Engineer: This site asks a binder to cover a mixed surface, where aromatic and aliphatic side chains lie among polar and charged ones, across helices and strands. The target is a DUF1330 domain-containing protein from Pleosporales, possibly just one domain of it.

Target sequence: MPCLPINYTALAEASKSFDPTTPIYMLNLLKYRPQATYLPEHAALAGEPCTGPDAWHRYVTALGPLLPTGAARFFVGNVVAEAVVPKGESWDVVGINVYPSLDAFRKMVESRQYQEGAMPHRLAALEDFRLVVLDKLEF

Starting nanobody: QVQLAESGGGLVQPGGSLRLSCSASGGSSKIFSMGWYRQAPGKQRELVASIELDESGTTNYADSVKGRFTISRDNVEKRVYLEMNNLKPEDTAVYYCNAEGRDWFYWGQGTQVTVSS

Structure prediction before any mutation:
Amino acid sequence: MPCLPINYTALAEASKSFDPTTPIYMLNLLKYRPQATYLPEHAALAGEPCTGPDAWHRYVTALGPLLPTGAARFFVGNVVAEAVVPKGESWDVVGINVYPSLDAFRKMVESRQYQEGAMPHRLAALEDFRLVVLDKLEF
Amino acid sequence: QVQLAESGGGLVQPGGSLRLSCSASGGSSKIFSMGWYRQAPGKQRELVASIELDESGTTNYADSVKGRFTISRDNVEKRVYLEMNNLKPEDTAVYYCNAEGRDWFYWGQGTQVTVSS
């Protein structure tokens, strides 16, 4: 599956009803490309040829200064095994990041700085990607 | 998870000096660089100084602090320092320690520096 741009419409719709004071938990599933592949329109950011994980690091570097106050890593783990997945599906890393609100996350990913400076590295790094907004259930 | 703890902020007169300290603890991820950002009221957060934690020890400084601020590291203690000399009122801000890991960019809680007579 191609690594697609963020569905900004879905985020905007969720923000109309989701409590603006509630932190969100952002689930990430990552499948690295063996070699980073920049789209032609992102060639100015490509730099020296690198691996997918190296391009992901470039993304982290570009993303860090854009993180809203209160954003934090909640969980990260290497995938050891896919006990139940569709045939042929595999992932390298699962991560969960906390953001202070859905709107804080939206402001970050809607920004010119993110779209022009960070997003190209994410698209170049990943063969496949899942990004899912969660709230935290208390029990 | 990597946790950052800052210390050393406070109130100082113009021309004075402060030394900020930041320690990193927890987590198993390698940290590639550490540094300092600052945010003054009503302004965006800006880079102050950074240092690579590899053998190079390469430093980077904002133009506004070059010659006045010095970043240094103690890799044994997993700590970085910011020596701030000849402080000016425009250096007044909350100073945030940061660390760049493989998969995340970590922020401290911040320490207030106020330069006022």
């Amino acid at each position: 599956m191609p690594c697609l741009p963020i569905n900004y419409t879905a985020l905007a719709e969720a923000s109309k009803s989701f409590d603006p004071t509630t932190p969100i938990y952002m689930l990430n599933l990552l499948k690295y490309r063996p070699q980073a592949t920049y789209l032609p329109e992102h060639a100015a950011l490509a730099g020296e040829p690198c691996t997918g994980p190296d391009a992901w690091h470039r993304y982290v570097t570009a993303l860090g200064p854009l993180l809203p106050t209160g954003a934090a890593r909640f969980f990260v783990g290497n995938v050891v095994a896919e006990a139940v997945v569709p045939k042929g599906e595999s992932w390298d890393v699962v991560g969960i990041n906390v953001y202070p609100s859905l709107d804080a996350f939206r402001k970050m990913v809607e920004s010119r700085q993110y779209q022009e400076g960070a997003m190209p590295h994410r698209l170049a790094a990943l063969e496949d990607f899942r990004l899912v907004v969660l709230d935290k259930l208390e029990f | 998870q990597v946790q950052l703890a800052e210390s050393g902020g406070g109130l100082v007169q113009p021309g004075g000096s402060l030394r900020l300290s930041c320690s990193a603890s927890g987590g198993s991820s390698k940290i590639f660089s550490m540094g300092w950002y600052r945010q003054a009221p009503g302004k965006q957060r800006e880079l102050v100084a950074s240092i690579e934690l590899d053998e190079s020890g390469t430093t980077n400084y904002a133009d506004s602090v070059k010659g006045r601020f010095t970043i240094s590291r103690d890799n044994v203690e997993k700590r970085v320092y910011l020596e701030m000399n000849n402080l000016k009122p425009e250096d007044t801000a909350v100073y945030y320690c940061n660390a760049e890991g493989r998969d995340w960019f970590y922020w401290g809680q911040g320490t207030q520096v106020t330069v006022s007579s």

Numbering runs sequentially along each chain, without an antibody scheme. How do the two meet?

Analyst: All structures and binding effects here are computed, not measured. The binder works mainly through CDR3. Its E100 hydrogen-bonds to the target's helical H57 and T61, its D103 forms a salt bridge with target R73 on a strand, and its W104 lies against target L67, A71, A72, R73 and N97. Binder F105 and framework W107 cover target G64 and P65.

Engineer: The first step makes F32->Y in the binder's CDR1 and D103->E in CDR3. What happens?

Analyst: Predicted affinity falls. Originally binder F32 rests on target H57, and D103 holds target R73 through a salt bridge and a backbone hydrogen bond. The variant has no reliable pose, so neither the added hydroxyl nor the longer acid can be singled out.

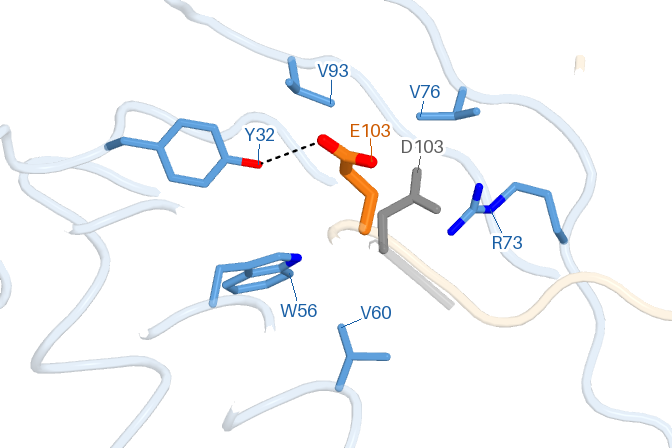
Binder D103->E near target W56, V60 and R73, with the old side chain gray, the new one orange and target residues blue. Throughout, dashed lines are the polar contacts of just the one model drawn; the text goes by what most predictions agree on, which may be fewer bonds.

Engineer: What about F32->L with E52->K in the binder's CDR2?

Analyst: The pair is predicted to strengthen binding and becomes the parent, the design that further substitutions build on. Binder L32 only grazes target H57, and position 52 makes no lasting contact with either charge. The contacts don't explain the gain or show which substitution supplies it.

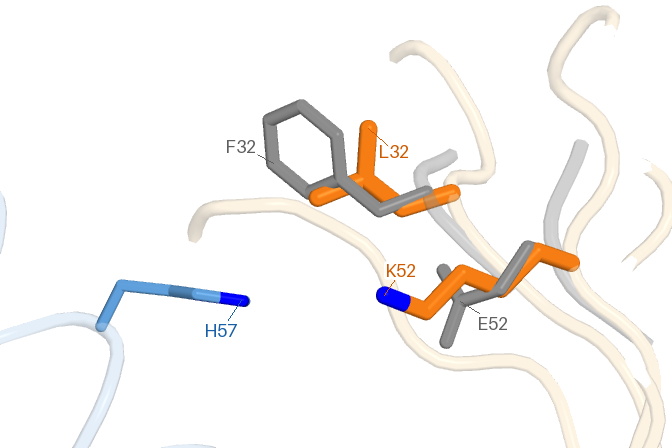
Binder F32->L and E52->K, with target H57.

Engineer: And D103->N on this parent?

Analyst: Predicted affinity drops. The amide keeps aspartate's size but lacks the charge for a salt bridge with target R73. That may be the cost, though the new pose is too uncertain to tell.

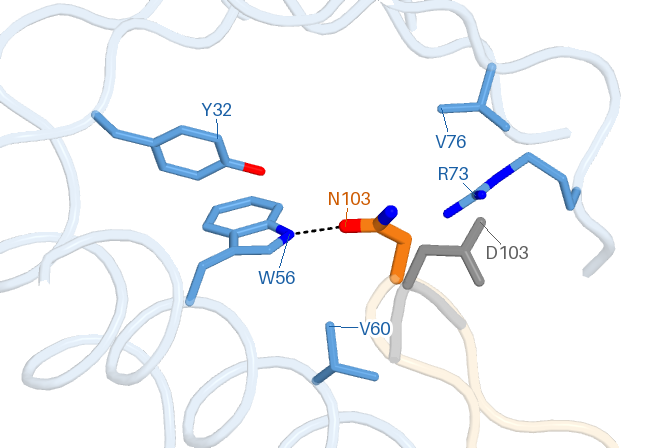
Binder D103->N near target W56, R73 and V76.

Engineer: How does the binder take F105->W?

Analyst: It is predicted to weaken binding greatly. The phenyl ring lies against target G64 and P65, where glycine allows a close approach to the helix. The larger indole may not fit, and no dependable pose emerges.

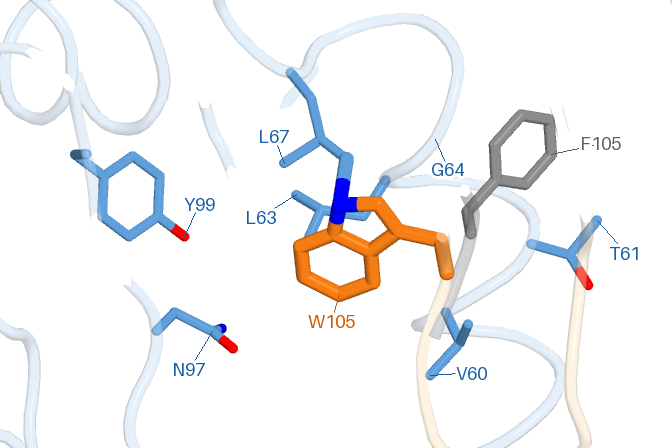
Binder F105->W near target V60, T61, G64 and L67.

Engineer: What does D103->G do?

Analyst: Predicted affinity falls sharply. Glycine removes the acid that pairs with target R73 and could loosen the loop, but the complex can't be placed with confidence. In this parent, even asparagine is a poor stand-in for aspartate.

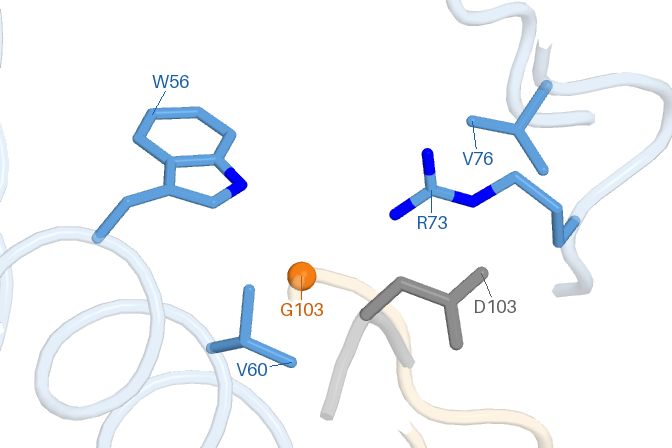
Binder D103->G near target W56, V60, R73 and V76.

Engineer: And E100->Y in CDR3?

Analyst: A large loss of affinity is predicted. Binder E100 both hydrogen-bonds to and leans on target H57 and T61. A bulky neutral ring probably can't reproduce that arrangement, although there is no trustworthy pose to inspect.

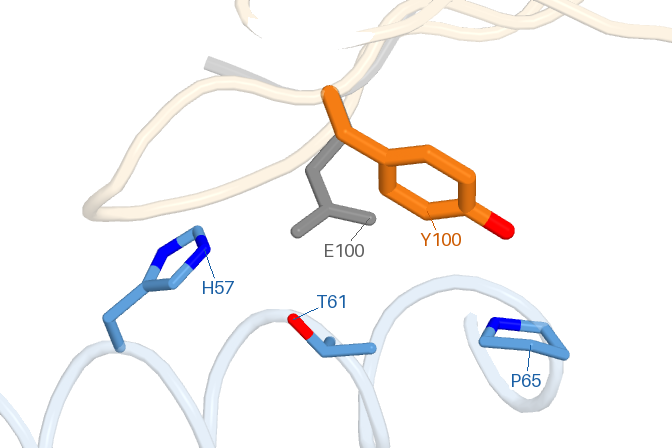
Binder E100->Y, laid onto the parent's pose, with target H57, T61 and P65.

Engineer: Next door, what comes of G101->D?

Analyst: Predicted affinity rises greatly, and this becomes the parent. The glycine only brushes target H57 and V60, whereas the aspartate forms a salt bridge with target R73. Its neighbors adjust. Binder D103 gives up its backbone hydrogen bond to R73, bonds to target W56 and rests on target V76. Binder R102 gains a hydrogen bond to target N78, while E100 stops leaning on H57. The new charge pair and the resettled loop plausibly both contribute.

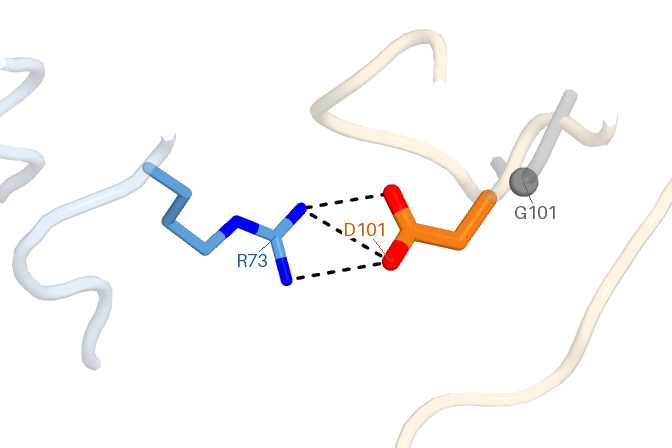
Binder G101->D with target R73.

Engineer: How do S29->T in CDR1 and R102->D in CDR3 fare?

Analyst: Together they are predicted to weaken binding. Binder position 29 skims target R73 either way. Position 102 trades its hydrogen bond to target N78 for one from its own backbone to target W56. Lengthening the loop's run of acids may bring repulsion, but the two effects aren't separated.

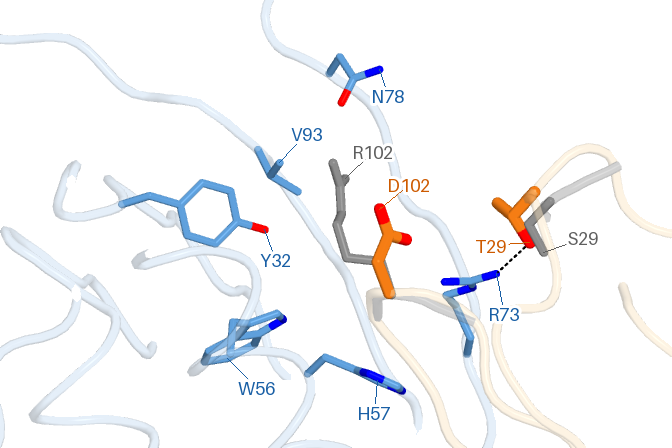
Binder R102->D and S29->T, with target W56, R73 and N78.

Engineer: What about S33->P in CDR1?

Analyst: Predicted affinity falls steeply. The serine hardly reaches target H57 and the proline makes no stable contact, yet the effects spread. Binder L32 leaves H57, D101 loses its salt bridge with target R73, and R102 lets go of target N78. New contacts, from the binder's R102 backbone to R73 and from D103 to target W56 and V60, don't compensate. Proline's constrained backbone may disturb how the loops sit together.

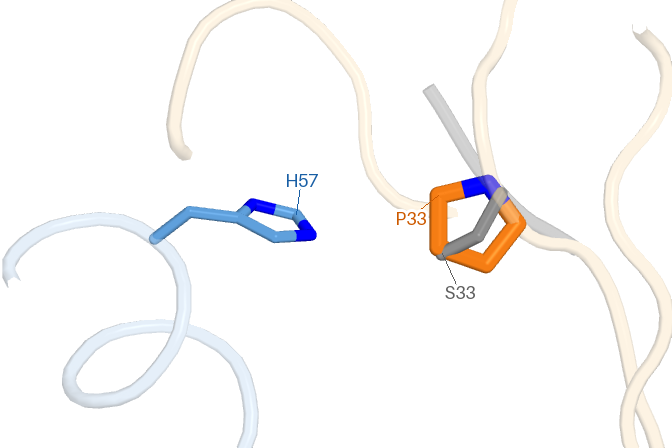
Binder S33->P with target H57.

Engineer: And Y106->Q in CDR3?

Analyst: Predicted affinity is essentially unchanged, so the parent stays. The tyrosine hydrogen-bonds to target R73, while the glutamine bonds to the backbone of target A71 and rests on A72. Binder Q1 and S29 gain contacts with R73, and binder R45 with target T69, but contacts with target N78, V76 and G64 are lost. The exchanges seem to cancel.

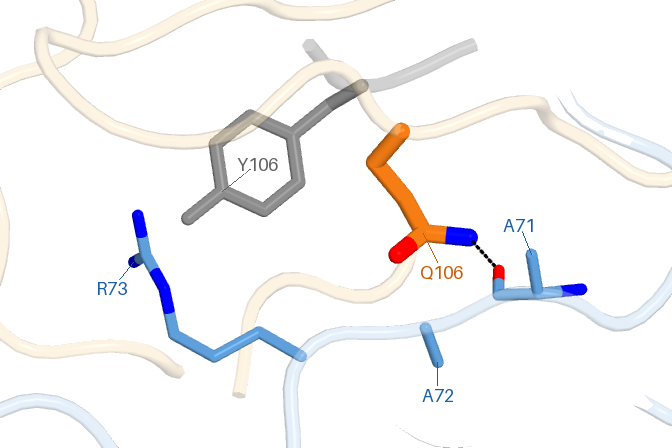
Binder Y106->Q with target A71, A72 and R73.

Engineer: What does E100->Q do?

Analyst: It is predicted to weaken binding. The glutamine touches target H57 and T61 and keeps the hydrogen bond to T61, but loses the one to H57. Binder F105 also slips off target P65. Together with the tyrosine result, this suggests a preference for a carboxylate here.

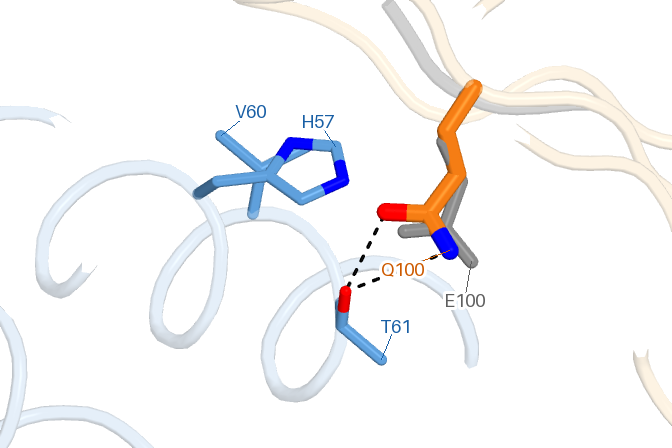
Binder E100->Q with target H57, V60 and T61.

Engineer: How about R102->L?

Analyst: Predicted affinity holds about level, and the substitution isn't kept. Leucine replaces the hydrogen bond to target N78 with packing against target W56 and H57. The arginine's charge therefore looks dispensable.

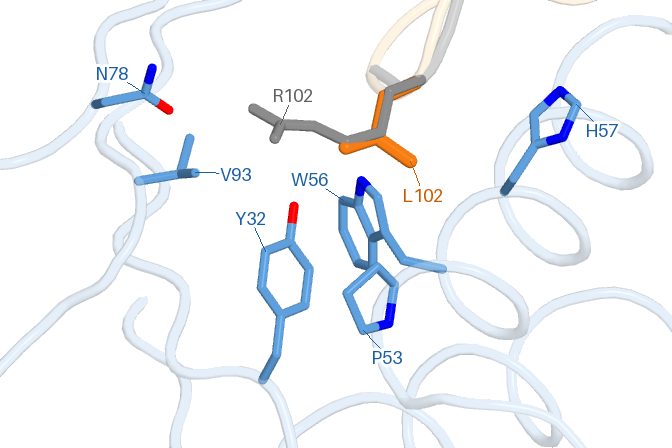
Binder R102->L with target W56, H57 and N78.

Engineer: And R102->K combined with F105->Y?

Analyst: Predicted affinity drops a long way. The lysine loses target N78 and only grazes W56, H57 and V60. The tyrosine still covers target G64 and P65. Binder E100 leans on H57 again, but D103 loses target W56 and V76. A hydroxyl might be unwelcome against that helix, though either substitution could be responsible.

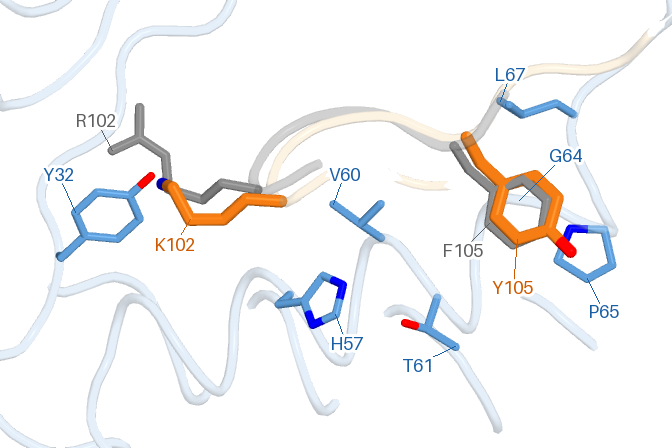
Binder F105->Y and R102->K, with target H57, V60, G64 and P65.

Engineer: What follows from D103->L with W104->F?

Analyst: The pair is predicted to weaken binding. Binder L103 lies against target W56 and V93, giving up the hydrogen bond to W56 and the contact with V76. The smaller ring at 104 keeps target A72, R73 and N97 but no longer reaches L67 or A71. Binder R102 shifts from target N78 to P53. Lost polar bonds and reduced coverage could each matter.

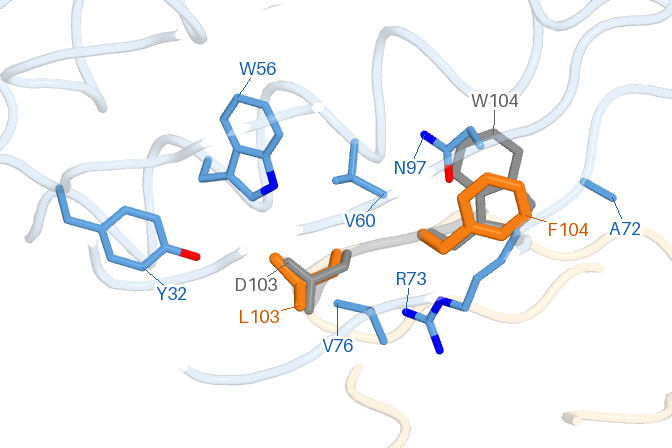
Binder W104->F and D103->L, with target W56, A72, R73, V76 and N97.

Engineer: And S33->N with R102->V?

Analyst: Predicted affinity falls heavily. Binder N33 loses serine's faint contact with target H57, and V102 merely brushes target W56, H57 and V60, with no bond to N78. Since leucine does without that bond, its loss alone is an unlikely explanation. Valine's shape or the change at 33 may matter more.

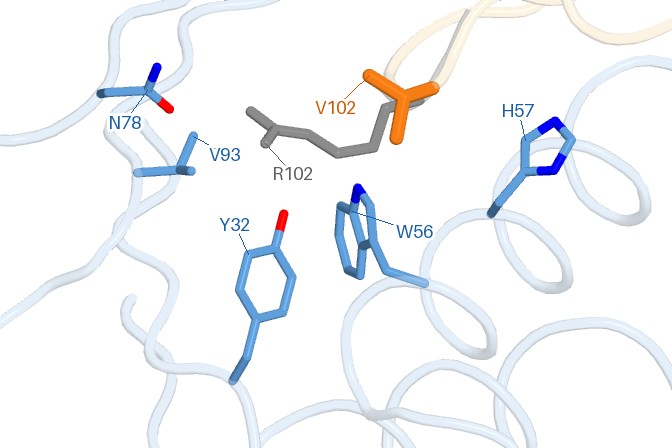
Binder R102->V with target W56, H57 and N78.

Engineer: What does R102->Q do?

Analyst: Predicted affinity rises, and the substitution is kept. In place of the bond to target N78, the glutamine hydrogen-bonds to the target's Y32 and to the backbone of its P53. Binder E100 also settles back against target H57. An amide can both donate and accept hydrogen bonds, which may suit these partners.

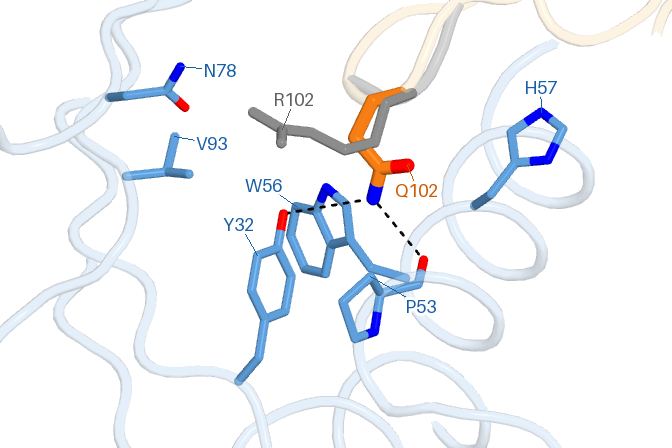
Binder R102->Q with target Y32, P53 and N78.

Engineer: Which design comes out best overall?

Analyst: This one, carrying F32->L, E52->K, G101->D and R102->Q. Its modelled interface is confident, and its predicted affinity is far above that of the start.

Final nanobody: QVQLAESGGGLVQPGGSLRLSCSASGGSSKILSMGWYRQAPGKQRELVASIKLDESGTTNYADSVKGRFTISRDNVEKRVYLEMNNLKPEDTAVYYCNAEDQDWFYWGQGTQVTVSS

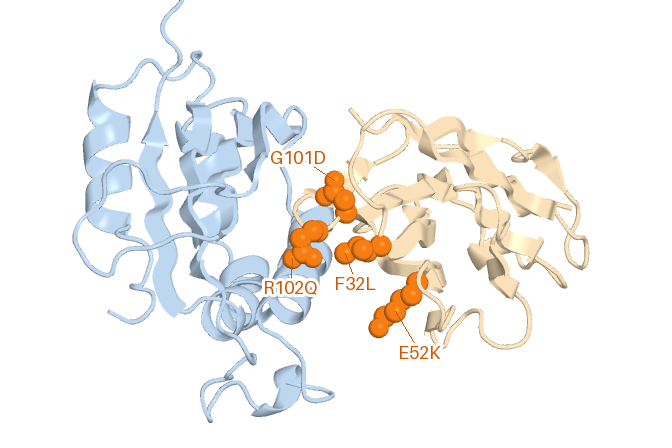
The whole final complex, with the target pale blue, the binder pale orange and side chains that differ from the start as orange spheres.

Engineer: So what does this target want from a binder?

Analyst: The predictions favor a CDR3 with precisely placed polar groups followed by aromatic rings. On the binder, that means glutamate at 100 for target H57 and T61, aspartate at 101 for target R73, glutamine at 102 for target Y32 and P53, and aspartate at 103 for target W56. Binder W104 spans target L67, A71, A72, R73 and N97, while F105 and W107 cover target G64 and P65.

Binder position 106 tolerates glutamine and 102 tolerates leucine, without predicted gain. The predictions argue against replacing the acids at 100 or 103, enlarging the ring at 105, or putting proline at 33. The support for L32 and K52, like the case against F104, Y105 and N33, comes only from paired substitutions.